# Shaping a minibinder for a bacterial beta-propeller repeat protein

The starting design is a helical minibinder of 92 residues that rests its second and third helices against a bacterial PQQ-binding-like beta-propeller repeat protein. All structures and outcomes here are computed predictions, untested by experiment.

Target sequence: MTMEEQPKRAAPKPVAPVEIDQVRYEVVRRARARGFGQDGGVIAAIDLATGKELWTLVVYRTAHDKNEERDVQERYITRLSPANDHAALRVEDEARRAFLVDLKTREVSQADEK

Starting binder sequence: SEAAMAILAREIEELLGQLEEMLDAMRAEGSVSKEQIFAFTRAGDPVFDKLAAYEELIKASGGDTSEQQRLLRYFYKELDRLYDQLEDLVNR

The binder's helix 2 runs past the target's Ile46, Arg34, Glu26 and Arg29. Helix 3 faces a loop bearing target Arg30 and a helical stretch containing Arg32 and Ala33. Swaps are always in the binder, and each candidate is built from and compared with the reference, the best design up to that point.

## The surface around target Arg29 and Arg30

The first candidate combines Phe48→Leu and Asp49→Ser in helix 2. The phenylalanine lies against target Arg29 and Arg30, and the aspartate forms a salt bridge with Arg29. Predicted affinity decreases sharply, and the binder cannot be placed reliably. Losing a broad ring and a charge pair together may leave this loop poorly held, though the two effects cannot be separated.

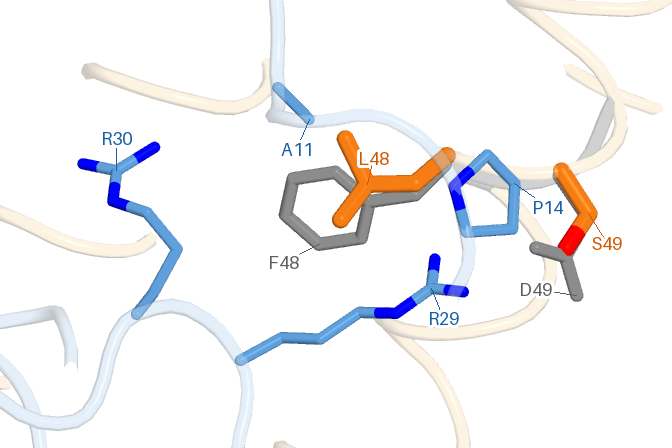
Phe48→Leu and Asp49→Ser, overlaid on the earlier pose near target Pro14, Arg29 and Arg30, with old side chains gray, new ones orange and target residues blue. Only one of the repeated predictions is pictured each time, with dashes for its possible hydrogen bonds; the text follows the consensus of the predictions, so the two can differ.

Next come Asp45→Gln, Asp49→Tyr and Glu55→Tyr, all in helix 2. Asp45 hydrogen-bonds to the backbone of target Arg29 but sits near the like-charged Glu26; Asp49 pairs with Arg29, and Glu55 has no steady partner. The candidate ranks about level with the reference, which is kept. In a shifted pose, Gln45 hydrogen-bonds to target Glu26 and the backbone of Val27 and Arg29, Tyr49 bonds to the backbone of Val15, and Tyr55 meets Met3. These gains may be offset by the lost Asp49 salt bridge and by binder Phe38 leaving target Ile46.

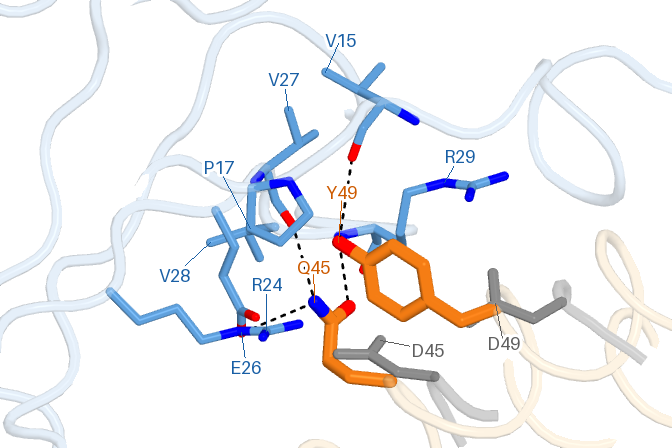
Asp45→Gln and Asp49→Tyr beside target Val15, Glu26, Val27 and Arg29.

In helix 3, Tyr76→Arg and Tyr83→Ser replace one ring that grazes target Arg9 and Ala11 and another that lies against Arg30. This candidate is a much poorer predicted binder, with no dependable placement. Serine is too short to cover Arg30 as tyrosine does, and the added arginine may be repelled by this arginine-rich surface.

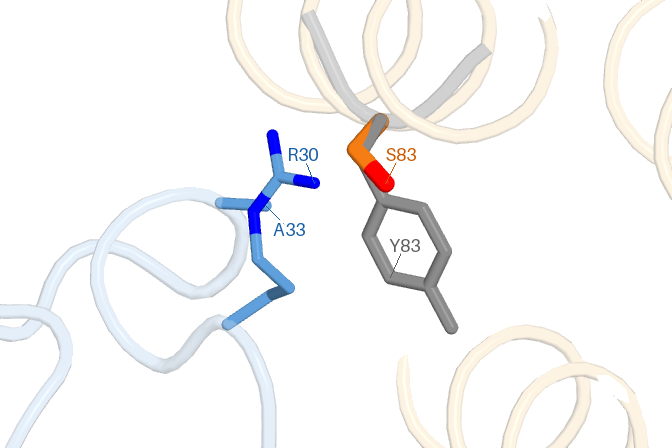
Tyr83→Ser, overlaid on the earlier pose near target Arg30 and Ala33.

## Along helix 2 and across to helix 3

Arg42→Glu, Asp49→Leu and Leu86→Ala alter, respectively, a salt bridge to target Glu26, a salt bridge to Arg29 and a nonpolar contact with Ala33. The combination is predicted to bind worse. Glu42 now faces Glu26 with the same charge, and Ala86 hardly reaches Ala33. Leu49 finds target Pro14 and binder Asp45 takes over the pairing with Arg29, but these gains apparently fall short of the losses.

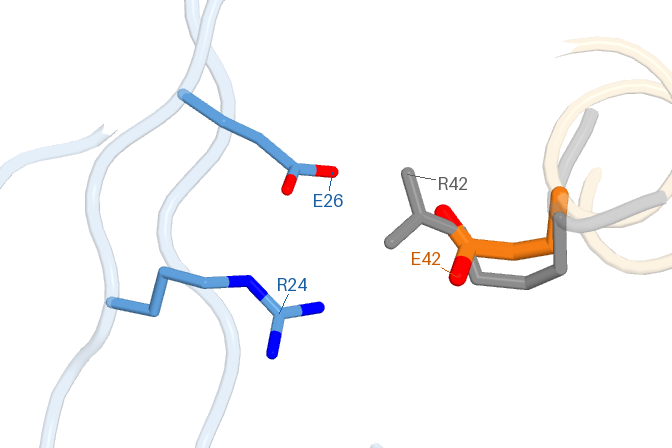
Arg42→Glu beside target Arg24 and Glu26.

The following candidate pairs Ile37→Ala with Asp49→Tyr. Ile37 rests against target Arg34, while Asp49 has its salt bridge to Arg29. Predicted affinity increases, and this becomes the reference. Tyr49 lies against target Pro14, a favorable kind of contact between aromatic and proline rings. Ala37 only brushes the target, but binder Phe38 now reaches Arg34 and binder Glu87 pairs with Arg30. The smaller residue may let the helices settle differently, although neither swap can be credited alone.

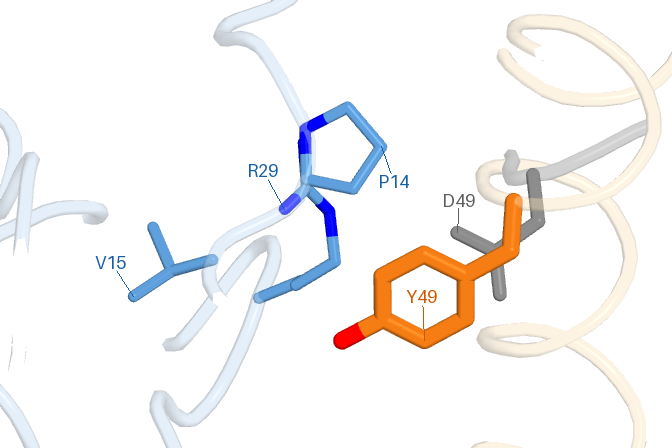
Asp49→Tyr beside target Pro14, Val15 and Arg29.

With Ala37 and Tyr49 in place, Asp45→Gln is tried alongside Glu56→Leu. Asp45 touches target Arg29 and remains near Glu26, whereas Glu56 has no lasting contact. The candidate ranks worse. Gln45 hydrogen-bonds to Glu26 and the Val27 backbone, and Leu56 stays off the target, so the contacts do not explain the decline.

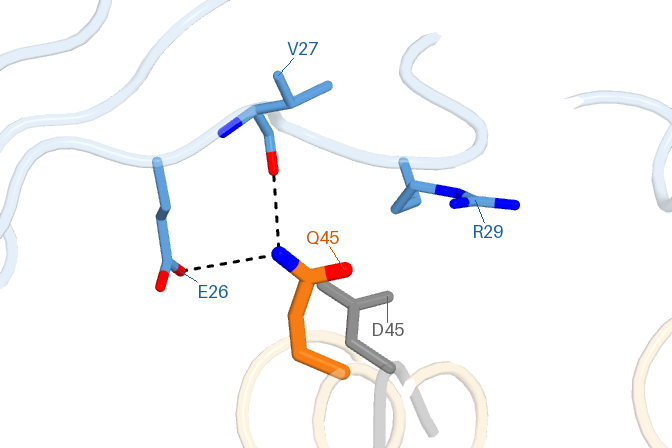
Asp45→Gln beside target Glu26, Val27 and Arg29.

Phe38→Glu, Lys59→Glu and Tyr83→Phe follow. Phe38 lies among target Arg34, Ile46 and Glu53, Lys59 has no regular partner, and Tyr83 covers Arg30. Together the swaps are predicted to destabilize the complex severely. Phe83 still meets Arg30 and Glu59 remains unengaged, but Glu38 loses Ile46 and brings a negative charge next to Glu53. That mismatch plausibly contributes.

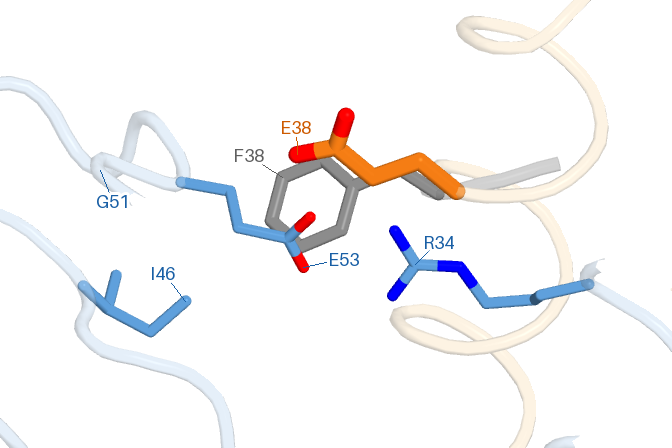
Phe38→Glu among target Arg34, Ile46 and Glu53.

Another candidate carries Ala37→Leu, Asp80→Gly and Tyr83→Met. Ala37 skims target Ala33 and Arg34, while Asp80 forms a salt bridge with Arg30 and Tyr83 rests against it. The design ranks far worse and yields no trustworthy pose. Arg30 loses both a charge partner and an aromatic neighbor, and glycine may also loosen helix 3. The leucine's share is unknown.

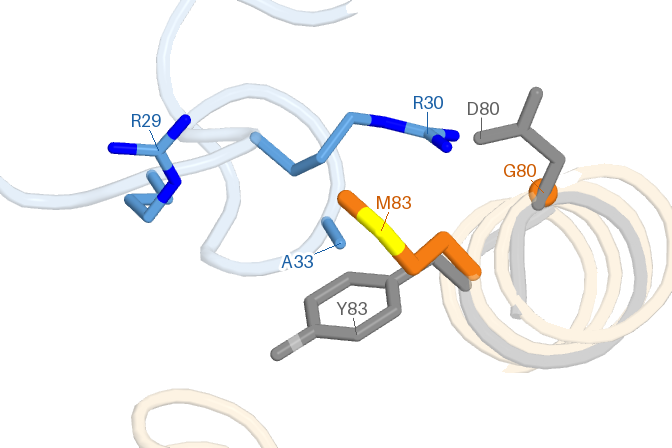
Asp80→Gly and Tyr83→Met, overlaid on the earlier pose near target Arg29, Arg30 and Ala33.

## The rim near the target's N-terminal segment

Glu55→Tyr in helix 2 is combined with Gln68→Glu and Leu72→Tyr in helix 3. None of the original residues contacts the target steadily. The result is a better predicted binder, and all three swaps pass into the new reference. Tyr72 lightly touches target Pro12, while Tyr55 and Glu68 have no stable partners. So faint a contact hardly explains the gain, which might instead reflect the binder's own packing or overall charge.

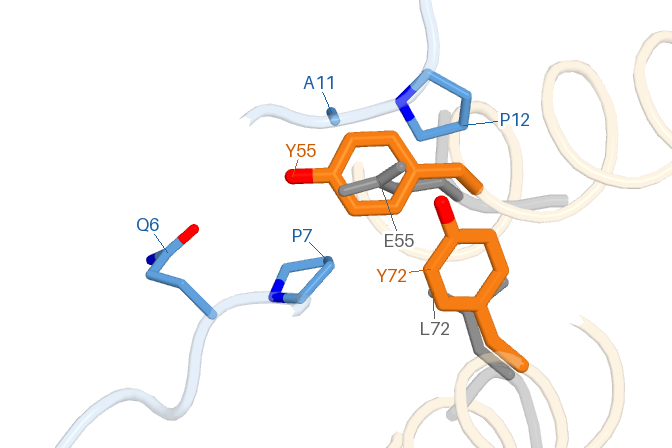
Glu55→Tyr and Leu72→Tyr near target Gln6, Pro7, Ala11 and Pro12.

## The patches at target Ile46, Glu26 and Arg30

On this reference, Phe38→Glu, Asp45→Gln and Tyr83→Phe change the ring against target Arg34, Ile46 and Glu53, the acid near Glu26 and the ring on Arg30. Predicted affinity falls steeply. Gln45 touches Arg29 and Phe83 stays on Arg30, but Glu38 gives up the phenylalanine's packing and sits near the like-charged Glu53. Binder Arg42 also loses its salt bridge to Glu26, suggesting a wider disturbance along helix 2.

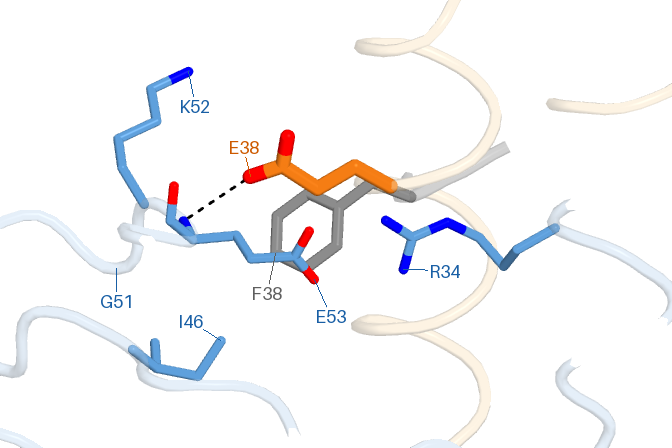
Phe38→Glu with target Arg34, Ile46, Lys52 and Glu53.

Ala6→Arg changes a helix 1 position with no steady target contact, and the accompanying Tyr83→Phe removes the hydroxyl from the ring on target Arg30. The pair is predicted to bind worse. Arg6 finds no partner and Phe83 keeps its contact, leaving no visible cause. The hydroxyl may matter, or extra positive charge may be unwelcome.

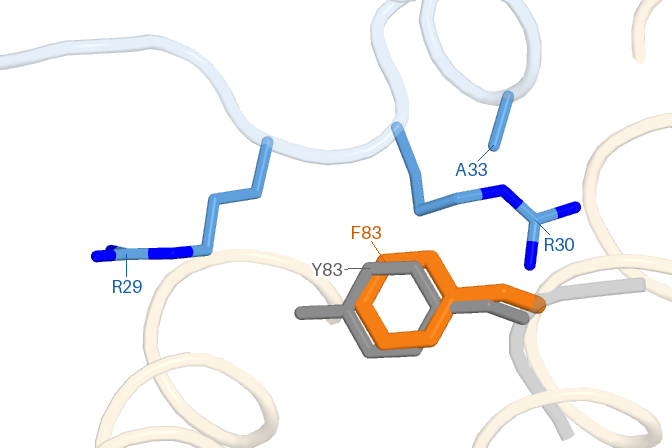
Tyr83→Phe beside target Arg29, Arg30 and Ala33.

Phe38→Glu and Asp45→Gln are then tried with Tyr83 intact, replacing the ring beside target Ile46 and the acid near Glu26. This is a poorer predicted binder than the reference. Glu38 lies against the like-charged Glu53 and loses Ile46, while Gln45 hydrogen-bonds to Glu26 and binder Thr41 to target Arg34. The decline is milder than when Phe83 accompanied these same swaps, which suggests that the tyrosine hydroxyl contributes.

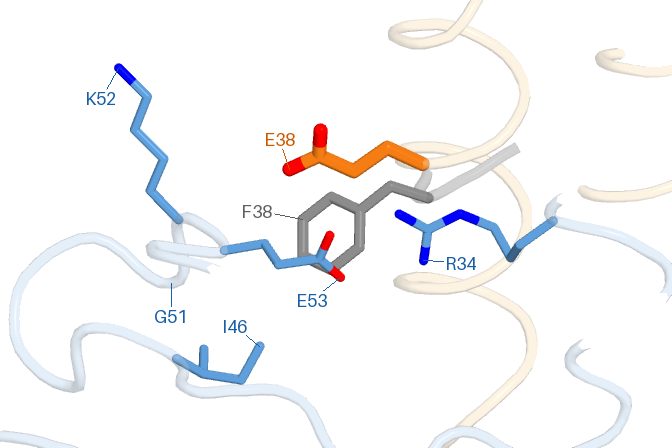
Phe38→Glu near target Arg34, Ile46, Gly51 and Glu53.

Ala6→Arg, Asp45→Gln and Tyr76→Ser come next. Asp45 neighbors target Glu26, and neither Ala6 nor Tyr76 holds a steady contact in this reference. The candidate ranks worse. Gln45 hydrogen-bonds to Glu26 and the backbone of Val27 and Arg29, while Arg6 and Ser76 remain unengaged. The contacts offer no explanation, and they show that added hydrogen bonds need not mean a better prediction.

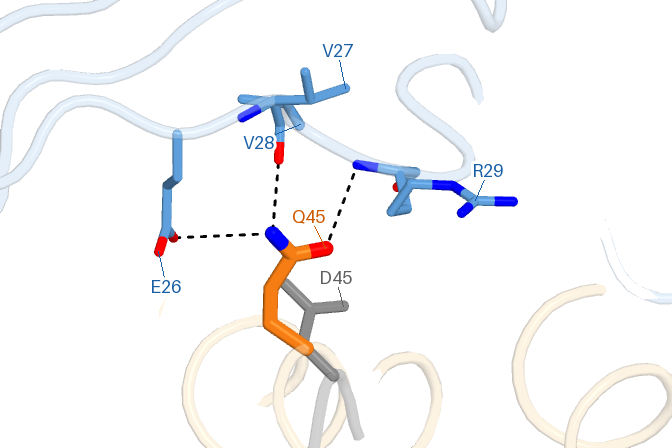
Asp45→Gln beside target Glu26, Val27, Val28 and Arg29.

Glu29→Ala, at a helix 1 position without a regular partner, joins Phe38→Glu and Thr41→Ser. Both Phe38 and Thr41 press against target Arg34, and Phe38 also reaches Ile46 and Glu53. The candidate is predicted to bind much worse. Ala29 stays clear of the target, Glu38 again faces Glu53, and Ser41 scarcely meets Arg34. Thinning the cover over Arg34 from both positions probably outweighs a new salt bridge between binder Glu87 and target Arg32.

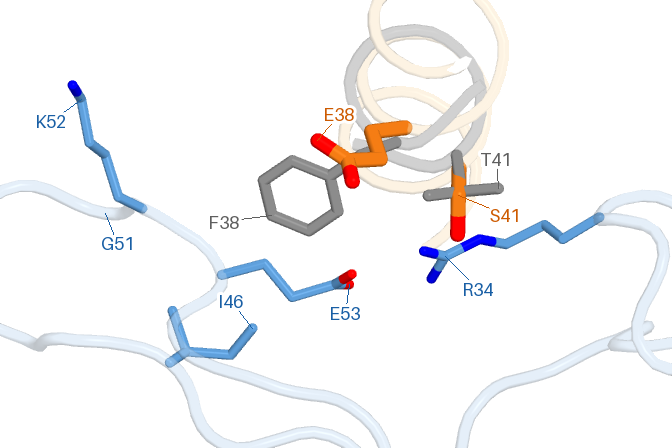
Phe38→Glu and Thr41→Ser around target Arg34, Ile46 and Glu53.

## Target Ala33 and its neighbors

Asp45→Gln and Tyr83→Phe, at the positions facing target Glu26 and Arg30, are combined with Val90→Ile. Val90 sits near the end of helix 3, against target Ala33. Predicted affinity decreases greatly. Phe83 touches Arg30 and Ala33, but Gln45 and Ile90 make only glancing contacts, and binder Asn91 loses its hydrogen bond to the backbone of target Arg32. The larger isoleucine may displace the helix end.

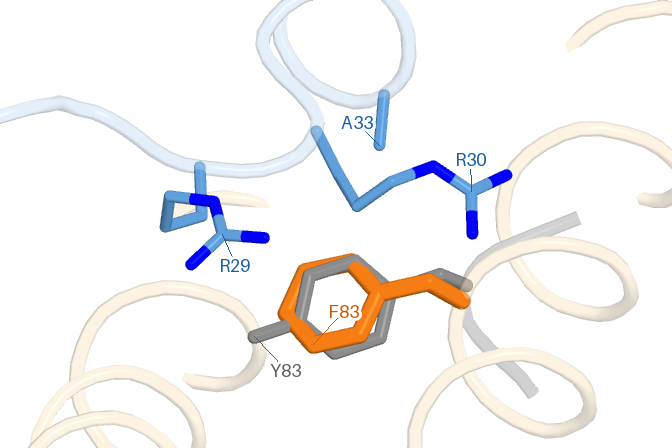
Tyr83→Phe next to target Arg29, Arg30 and Ala33.

Phe38→Glu and Tyr83→Phe together alter the ring on target Arg34, Ile46 and Glu53 and the ring on Arg30. The candidate ranks far worse, and its position on the target is uncertain. With no reliable contacts to inspect, one can only infer that weakening both helices' hold is too costly.

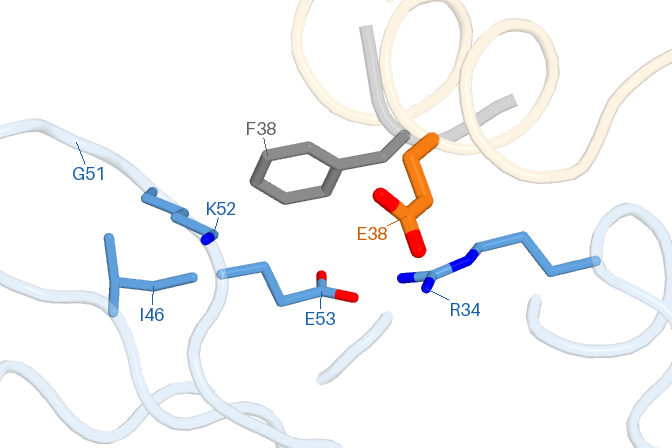
Phe38→Glu in relation to target Arg34, Ile46 and Glu53.

Tyr83→Phe and Val90→Ile confine the changes to helix 3, where the original residues meet target Arg30 and Ala33. They are predicted to destabilize the complex strongly. Phe83 stays on Arg30, but Ile90 contacts Arg34 instead of Ala33, and binder Asn91 again loses its bond to the Arg32 backbone. That repeated loss suggests valine fits this spot more closely, although isoleucine is never tried without Phe83.

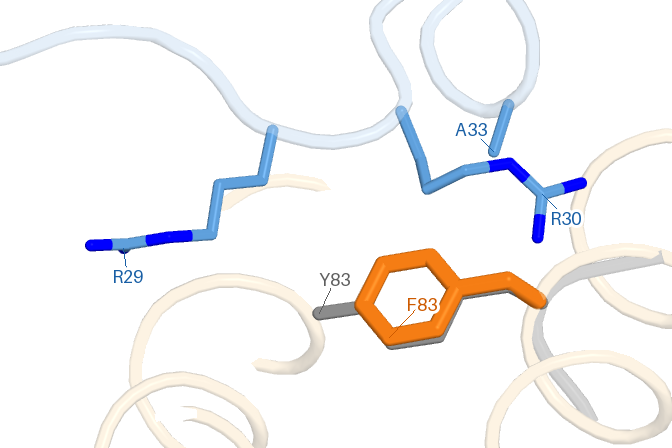
Tyr83→Phe shown with target Arg29, Arg30 and Ala33.

## The resulting complex

The best design carries Ile37→Ala, Asp49→Tyr, Glu55→Tyr, Gln68→Glu and Leu72→Tyr. It ranks far better than the start, and its interface is predicted with confidence.

Final binder sequence: SEAAMAILAREIEELLGQLEEMLDAMRAEGSVSKEQAFAFTRAGDPVFYKLAAYYELIKASGGDTSEEQRLYRYFYKELDRLYDQLEDLVNR

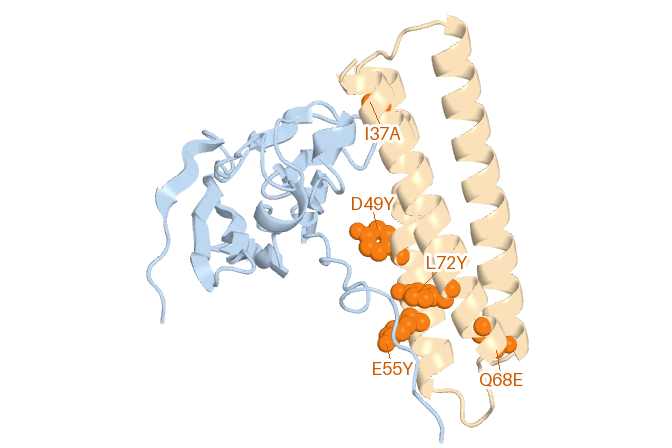
The whole final complex, with the target pale blue, the binder pale orange and side chains that differ from the start as orange spheres.

## What this target asks of a binder

On helix 2, the predictions favor aromatic side chains: Phe38 against target Arg34, Ile46 and Glu53, Phe48 against Arg29, and Tyr49, alongside Ala52, against Pro14. Thr41 adds cover over target Arg34, and Arg42 supplies a positive charge for Glu26. Small Ala37 and the rim residues Tyr55, Glu68 and Tyr72 are favored only as parts of their combinations.

On helix 3, the predictions favor surrounding target Arg30 with the acids Asp80, Asp84 and Glu87 and the ring of Tyr83, hydroxyl included. Glu87 also pairs with target Arg70. Leu86 and Val90 provide a nonpolar fit to Ala33, and Asn91 bonds to the Arg32 backbone.

The predictions argue against acids at binder positions 38 and 42, where they meet target glutamates, as well as stripping Arg30 of its partners or enlarging Val90. Glutamine at position 45 never appears in an improved candidate, despite removing a like-charge pairing. Because every candidate combines swaps, these preferences are inferences, firmest where the same pattern recurs.